A tryptophan sits on a helix of our target, a bacterial polysaccharide biosynthesis protein, with charged residues around it and a stretch of β-strand nearby. What should a nanobody offer such a surface?

Target sequence: MLQGSTILVTGGTGSFGNTFVPMTLEKYNPKKIIIFSPDEMKQWEMAKKFKDDKRVRFFIGDVRDKERLYRALDGVDYVVHAAATKIVPTAEYNPFECIKTNINGAMNLIDACIDKKVKGVVALSTDK

Starting nanobody: QVQLQESGGGLVQAGGSLRLSCTTSGFTSSIFLVSWFRQAPGEEREFVGAITRRRGYTDYADSVKGRFTISRDNAKNTFYLQMNSLKTEDTAVYYCAAKIPDKYWSLEPDFMDYWGQGTQVTVSS

Folding the sequences together gives this model.
Amino acid sequence: MLQGSTILVTGGTGSFGNTFVPMTLEKYNPKKIIIFSPDEMKQWEMAKKFKDDKRVRFFIGDVRDKERLYRALDGVDYVVHAAATKIVPTAEYNPFECIKTNINGAMNLIDACIDKKVKGVVALSTDK
Amino acid sequence: QVQLQESGGGLVQAGGSLRLSCTTSGFTSSIFLVSWFRQAPGEEREFVGAITRRRGYTDYADSVKGRFTISRDNAKNTFYLQMNSLKTEDTAVYYCAAKIPDKYWSLEPDFMDYWGQGTQVTVSS
Repeated sequence: MLQGSTILVTGGTGSFGNTFVPMTLEKYNPKKIIIFSPDEMKQWEMAKKFKDDKRVRFFIGDVRDKERLYRALDGVDYVVHAAATKIVPTAEYNPFECIKTNINGAMNLIDACIDKKVKGVVALSTDK
Repeated sequence: QVQLQESGGGLVQAGGSLRLSCTTSGFTSSIFLVSWFRQAPGEEREFVGAITRRRGYTDYADSVKGRFTISRDNAKNTFYLQMNSLKTEDTAVYYCAAKIPDKYWSLEPDFMDYWGQGTQVTVSS
């Protein structure tokens, strides 16, 4: 299913993405892998590593920014959601609000995937 | 809506130096990075180096590393390619290109959104 497909990886500059991207390129030969993450420096370092591979693309954005997700997901077949959900430290009186804030990124992604007709989404758990 | 204009090309002796400028206009605050490419007659366009606009991260082709330096002046909307220790094999038309962050990016030339017209650099021995 992944051969010839367009795949977007949220959190793609992290440890999972740095393993997943080269393995997927080798084993499945997708049409494109889009690495979606907010960190310009990590994307730059990763882009230098893959600069001869026309299948690899980068998109600077944060899952909390719904408009960026809409732009990034145009023409995407599959999404791997590997962005770490960070606990916001400002909700000592209501830890439920911290969880809701961190979940908003995943909700934005789901809304955008539905609207952009993404075929499948796999979400990875990074919470302990 | 971004335009790029190269300048500073010309004839220079081997071992010499030359500084190219890439002046940007239009919606320049949207530029994510500027790359320099070069093309010799009968050859494919070759990556020379790139710089990100906001943070100034750079990368260079191995063939120019240590001899060429890319910089920018965001107040003047201008990007520079300082070329030192020039060799005859550096002879080419040099292009600057810009990438806008509203789409995917990579360092491949196919992903550049806007291109300048090019400036000739000729290195004589």

Every structure and outcome here is computed, so the verdicts reflect predicted interfaces rather than measured affinities. Numbering runs sequentially along each chain and follows no antibody scheme, which makes that tryptophan target W44. Each candidate is compared with the parent sequence, the best design so far.

## Y57F+W105Y

Binder Y57, in CDR2, rests against target M41 and W44. In CDR3, W105 nestles among target Q43, W44, A47 and F58, hydrogen-bonding to Q43 and pairing backbones with F58. What is the expected effect of Y57F+W105Y?

It is expected to diminish binding greatly, and no reliable pose emerges. Tyrosine may fill the tryptophan's space poorly, but this pair alone cannot tell us which mutation is responsible.

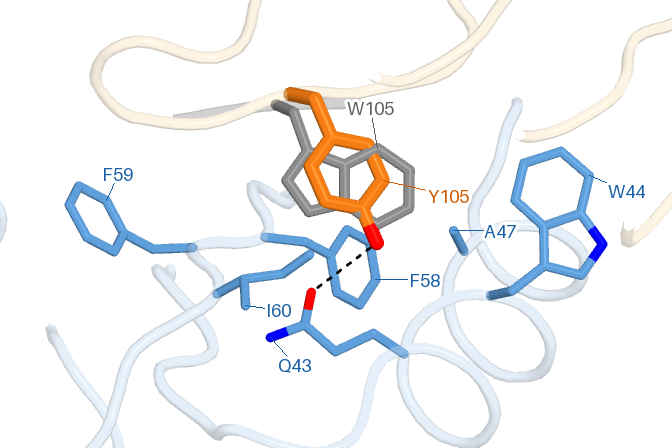
W105Y is shown near target Q43, W44, A47 and F58, with the old side chain gray, the new one orange and target residues blue. Only one of the repeated predictions is pictured each time, with dashes for its possible hydrogen bonds; some don't hold up in repeat predictions, and the text doesn't count them.

## L33P

Binder L33, in CDR1, only grazes target W44. In which direction, if any, does L33P move binding?

Downward, the prediction says, and the binder's placement becomes uncertain. So little contact hardly explains the loss; proline may instead distort the local backbone.

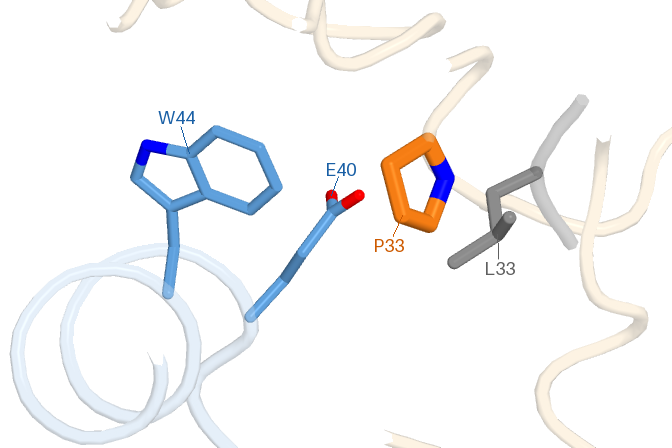
L33P is shown with target E40 and W44.

## F32N+Y104K

Binder F32, in CDR1, touches target E40 and I60. Y104, in CDR3, lies across target I34, R57 and F59 and hydrogen-bonds to the A72 backbone. Suppose we introduce F32N+Y104K: what happens?

Predicted binding weakens sharply, leaving no convincing pose. Two aromatic surfaces disappear and a positive charge arrives near target R57, any of which could contribute.

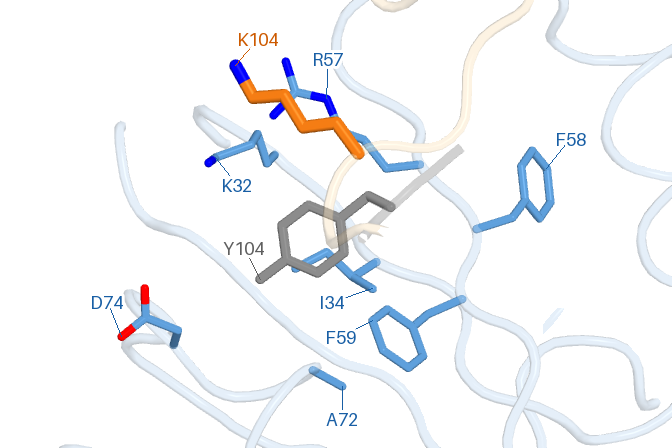
Y104K is laid onto the parent's pose beside target I34, R57, F59 and A72.

## K103A+W105S

Binder K103, in CDR3, brushes target F58 and F59, while W105 spans helix and strand. Does K103A+W105S hold the target more firmly than the parent sequence?

No, far less firmly in the model, with no settled arrangement. Serine probably leaves the tryptophan's space empty, although K103A may share the blame.

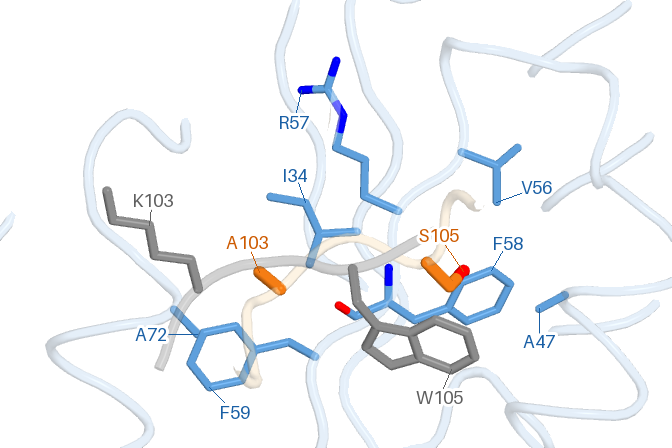
K103A+W105S is overlaid on the parent's pose near target A47, F58 and F59.

## W105L+F111Y

Binder F111, in CDR3, leans on target R57, and W105 supplies both packing and its bond to target Q43. Should W105L+F111Y keep, gain or lose binding?

It is predicted to lose a great deal, and cannot be placed reliably. Leucine is hydrophobic but lacks the flat ring and its hydrogen-bond donor, so greasiness alone may be insufficient. The effect of F111Y is not separated out.

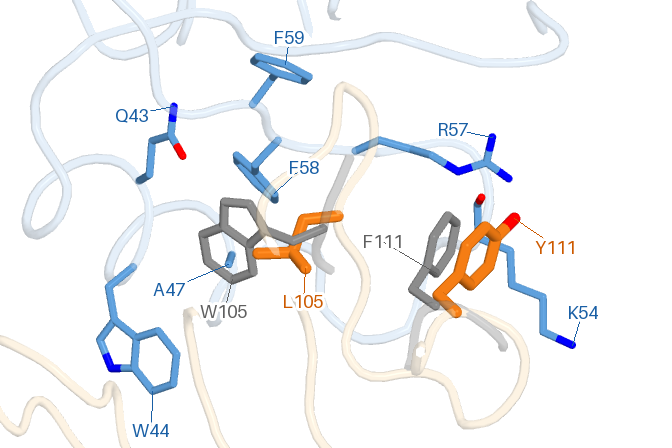
W105L+F111Y is laid onto the parent's pose with target Q43, W44, R57 and F58.

## K103F+W105T

Recall that binder K103 skims target F58 and F59, while W105 sits against Q43, W44, A47 and F58. What should we expect from K103F+W105T?

Binding is expected to fall steeply, again without a trustworthy pose. A new ring at 103 apparently cannot replace the one removed from 105.

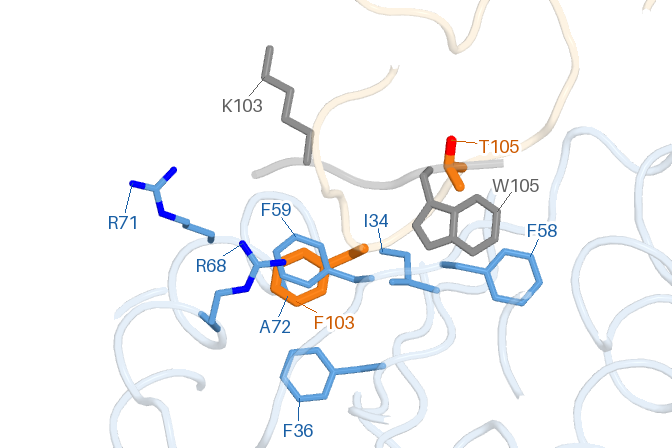
K103F+W105T is overlaid on the parent's pose near target F58, F59, R68 and R71.

## Y57F

Y57F alone removes the hydroxyl from the binder ring that covers target M41 and W44. Which way does binding go?

Neither way: predicted binding is about the same, and the parent sequence stays. Phenylalanine touches the same residues, suggesting that the ring does the work. This also points to W105Y as the main liability in our first candidate.

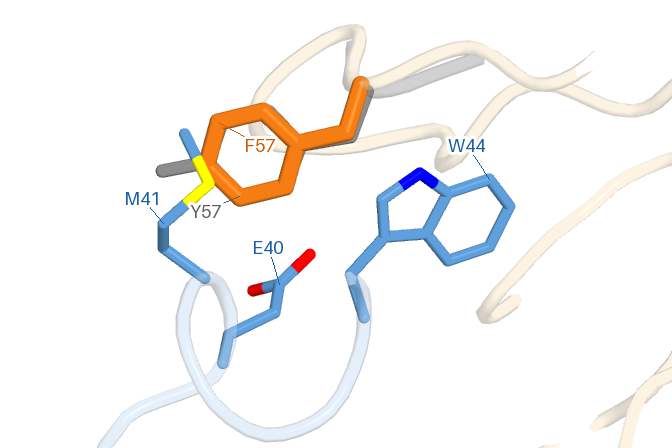
Y57F is shown against target E40, M41 and W44.

## L33M+R55D

Binder L33 scarcely reaches target W44, and R55, in CDR2, has no steady partner. What would happen with L33M+R55D?

Binding would weaken, by this prediction, and the pose is uncertain. The old contacts do not explain it. Methionine might disturb loop packing, or aspartate might be unwelcome near target E40.

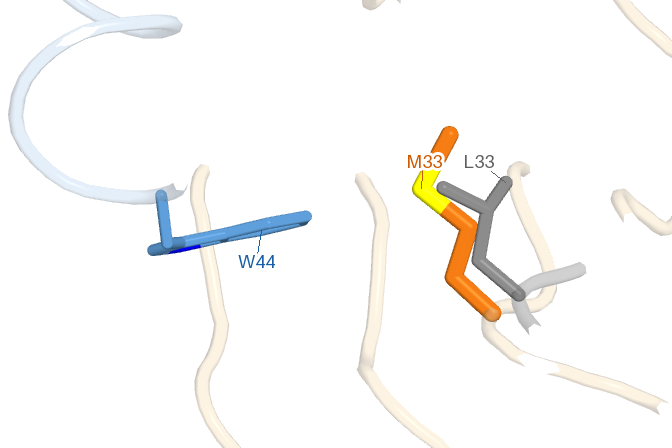
L33M is shown beside target W44.

## L107Y

Binder L107, in CDR3, fits against target W44 and K51. Does L107Y give a firmer hold?

No, the computed hold is much weaker, and no dependable pose remains. This mutation stands alone, so the loss belongs to it. The longer, rigid tyrosine probably crowds the helix where leucine fits.

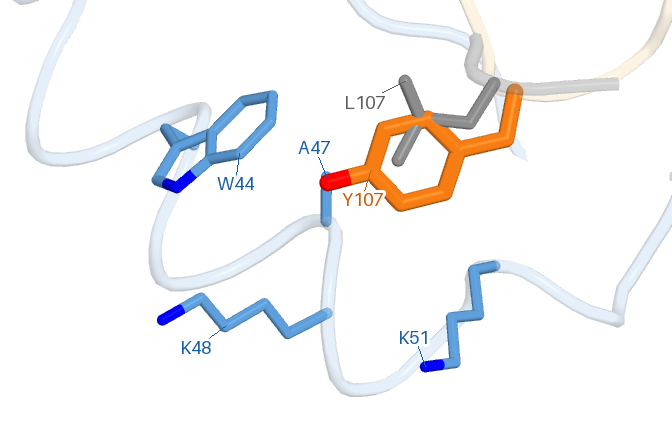
L107Y is shown with target W44, A47, K48 and K51.

## I100G+P101S

In CDR3, binder I100 makes no lasting target contact, and P101 forms a backbone hydrogen bond to target R68. Does I100G+P101S keep, gain or lose binding?

It is predicted to gain, and becomes the parent sequence. G100 still has no steady partner, and S101 keeps the bond. The new contacts lie elsewhere: binder T52 meets target E40, binder L107 reaches target K48, and binder D110 forms a salt bridge with target K54. A more flexible loop may let the binder settle better, though neither mutation can be credited alone.

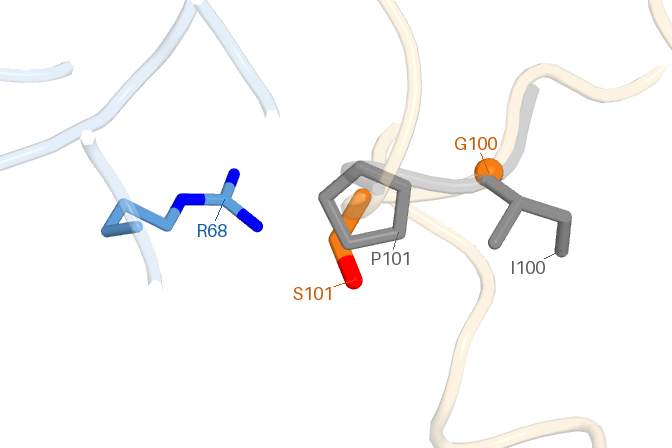
I100G+P101S is shown near target R68.

## E108Y

Binder E108, in CDR3, touches target K54, and in the starting design it lies close to the like-charged target D52. What effect should E108Y have?

It is expected to enhance binding, and is carried forward. Tyrosine spreads over the target loop at D52, D53 and K54. Broader packing and the removal of an acid beside acidic residues plausibly outweigh two losses: binder A50's contact with target W44, and binder D110's bridge to target K54.

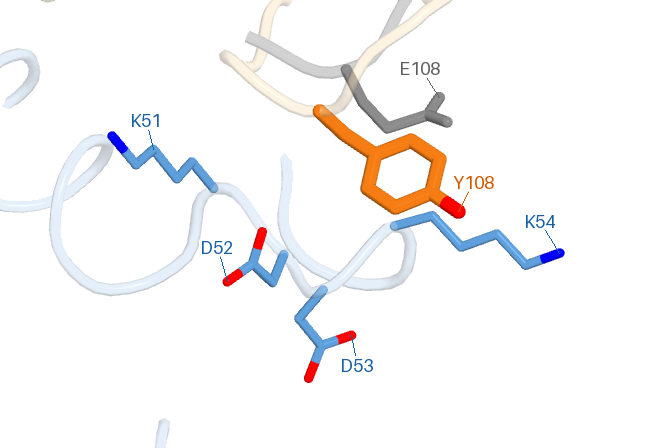
E108Y is shown along target K51, D52, D53 and K54.

## Y104F+W105H

Binder Y104 now packs against target I34, R57, F59 and A72, still bonding to the A72 backbone. W105 retains its contacts with target Q43, W44, A47 and F58. In which direction does Y104F+W105H take binding?

Steeply downward in the prediction, with no credible pose. Both positions remain aromatic, so the missing hydroxyl, the smaller ring at 105, or both may matter.

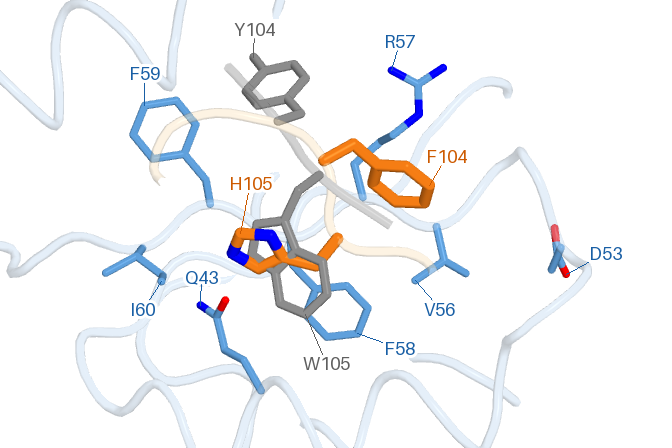
Y104F+W105H is shown with target Q43, R57, F58 and F59.

## K103F

Binder K103 still makes only glancing contact with target F58 and F59. Suppose K103F comes by itself: what follows?

Modelled binding weakens. Phenylalanine merely brushes those residues and target R71, while three contacts vanish: binder F32 with target I60, binder T52 with target E40, and binder Y104 with target A72. The ring seems to shift the binder without earning much packing of its own.

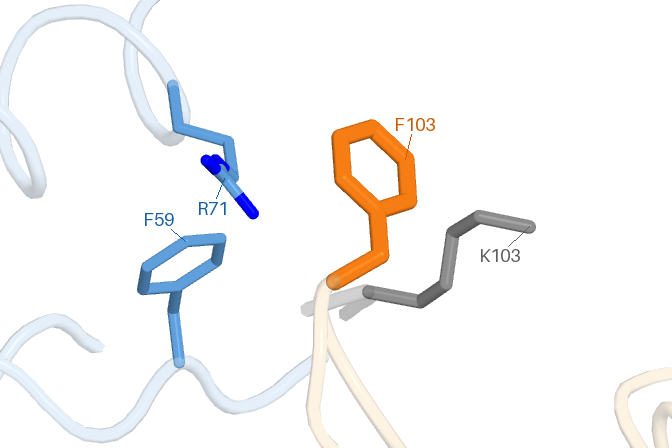
K103F is shown beside target F59 and R71.

## R55G+Y57F

In the current parent sequence, binder R55 rests on target E40, and Y57 covers target E40, M41 and W44. Is the target held more firmly after R55G+Y57F?

No, much less firmly, according to the prediction. F57 keeps its contacts and G55 makes a backbone hydrogen bond to E40, but the arginine's packing goes, as does binder T58's backbone bond to target W44. Because Y57F is neutral in the starting design, suspicion falls on R55G, which removes a positive charge beside an acid and may loosen CDR2. The background has changed, however, so this remains an inference.

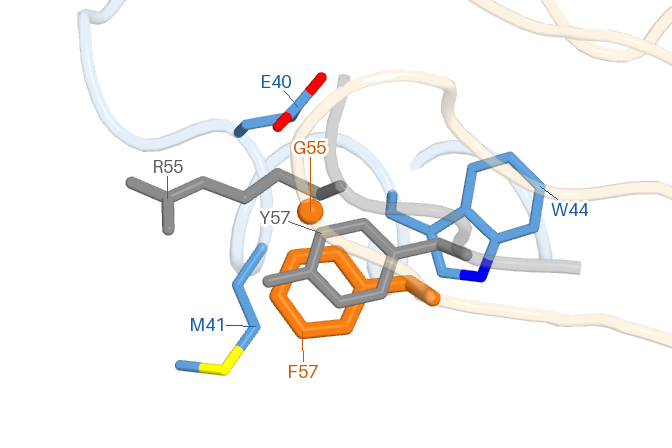
R55G+Y57F is shown against target E40, M41 and W44.

## S101W+D102E

Binder S101 has its backbone bond to target R68, and its CDR3 neighbour D102 lightly touches target F59, R68 and R71. Will S101W+D102E keep, gain or lose binding?

It is predicted to lose binding. Yet W101 keeps the bond and reaches target I60, and E102 forms a salt bridge with target R71, while binder T52 loses target E40. These contacts explain the result poorly; perhaps the larger side chains strain the loop.

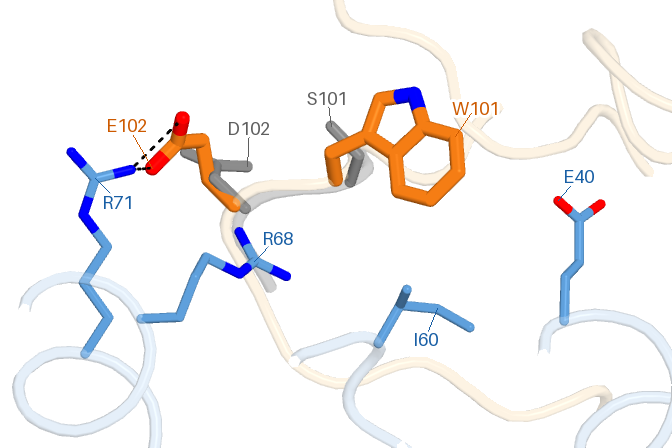
S101W+D102E is shown with target E40, I60, R68 and R71.

## D110E+F111P

Binder D110 now lacks a steady partner, while F111 lies against target R57. What is the expected effect of D110E+F111P in CDR3?

Binding is expected to improve, and both mutations are kept. E110 forms a salt bridge with R57, while P111 makes no lasting contact. Binder R55 also gains a backbone bond to target E40, and binder Y108 reaches target K51. The longer acid may supply reach while proline shapes the loop, but their contributions are not isolated.

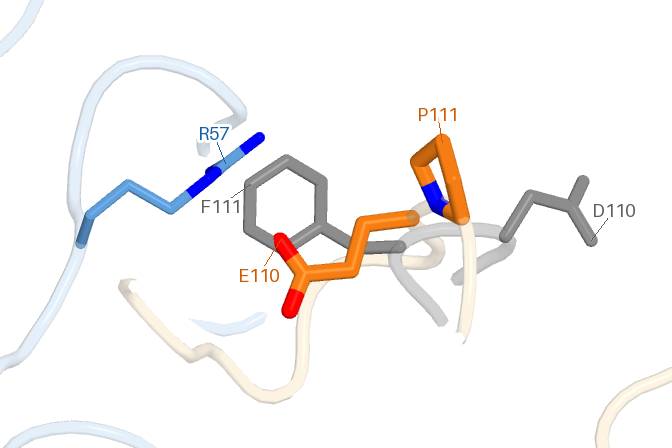
D110E+F111P is shown beside target R57.

## What the target asks of a binder

The best design is I100G+P101S+E108Y+D110E+F111P, with a confidently modelled interface and far better predicted binding than the start.

Its sequence: QVQLQESGGGLVQAGGSLRLSCTTSGFTSSIFLVSWFRQAPGEEREFVGAITRRRGYTDYADSVKGRFTISRDNAKNTFYLQMNSLKTEDTAVYYCAAKGSDKYWSLYPEPMDYWGQGTQVTVSS

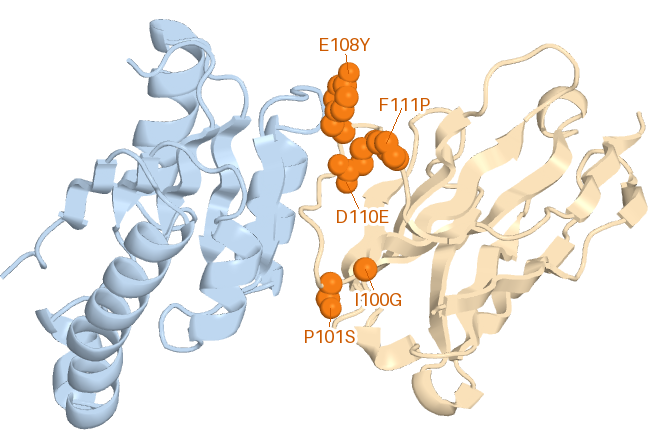
The whole final complex shows the target in pale blue and the binder in pale orange, with side chains that differ from the start as orange spheres.

So what do the predictions favor? At the core, they favor binder W105 between the target's helix and strand, a compact L107 against target W44, and Y104 across target I34, R57 and F59. Every candidate replacing W105 or Y104 fares far worse, though each carries a second mutation. Binder position 57 offers a ring to target M41 and W44, with tyrosine or phenylalanine serving in the starting design, and binder F32 covers target E40 and I60.

Around that core, they favor tyrosine at 108 over an acid beside target D52, along with complementary charges: binder R55 near target E40, binder D59 with target K51, binder D102 with target R68 and R71, and binder E110, accompanied by P111, with target R57. Small residues suit 100 and 101 as a pair.

They disfavor proline at 33, phenylalanine at 103, tyrosine at 107 and the bulkier pair at 101 and 102, and neither candidate that gives up R55 does well.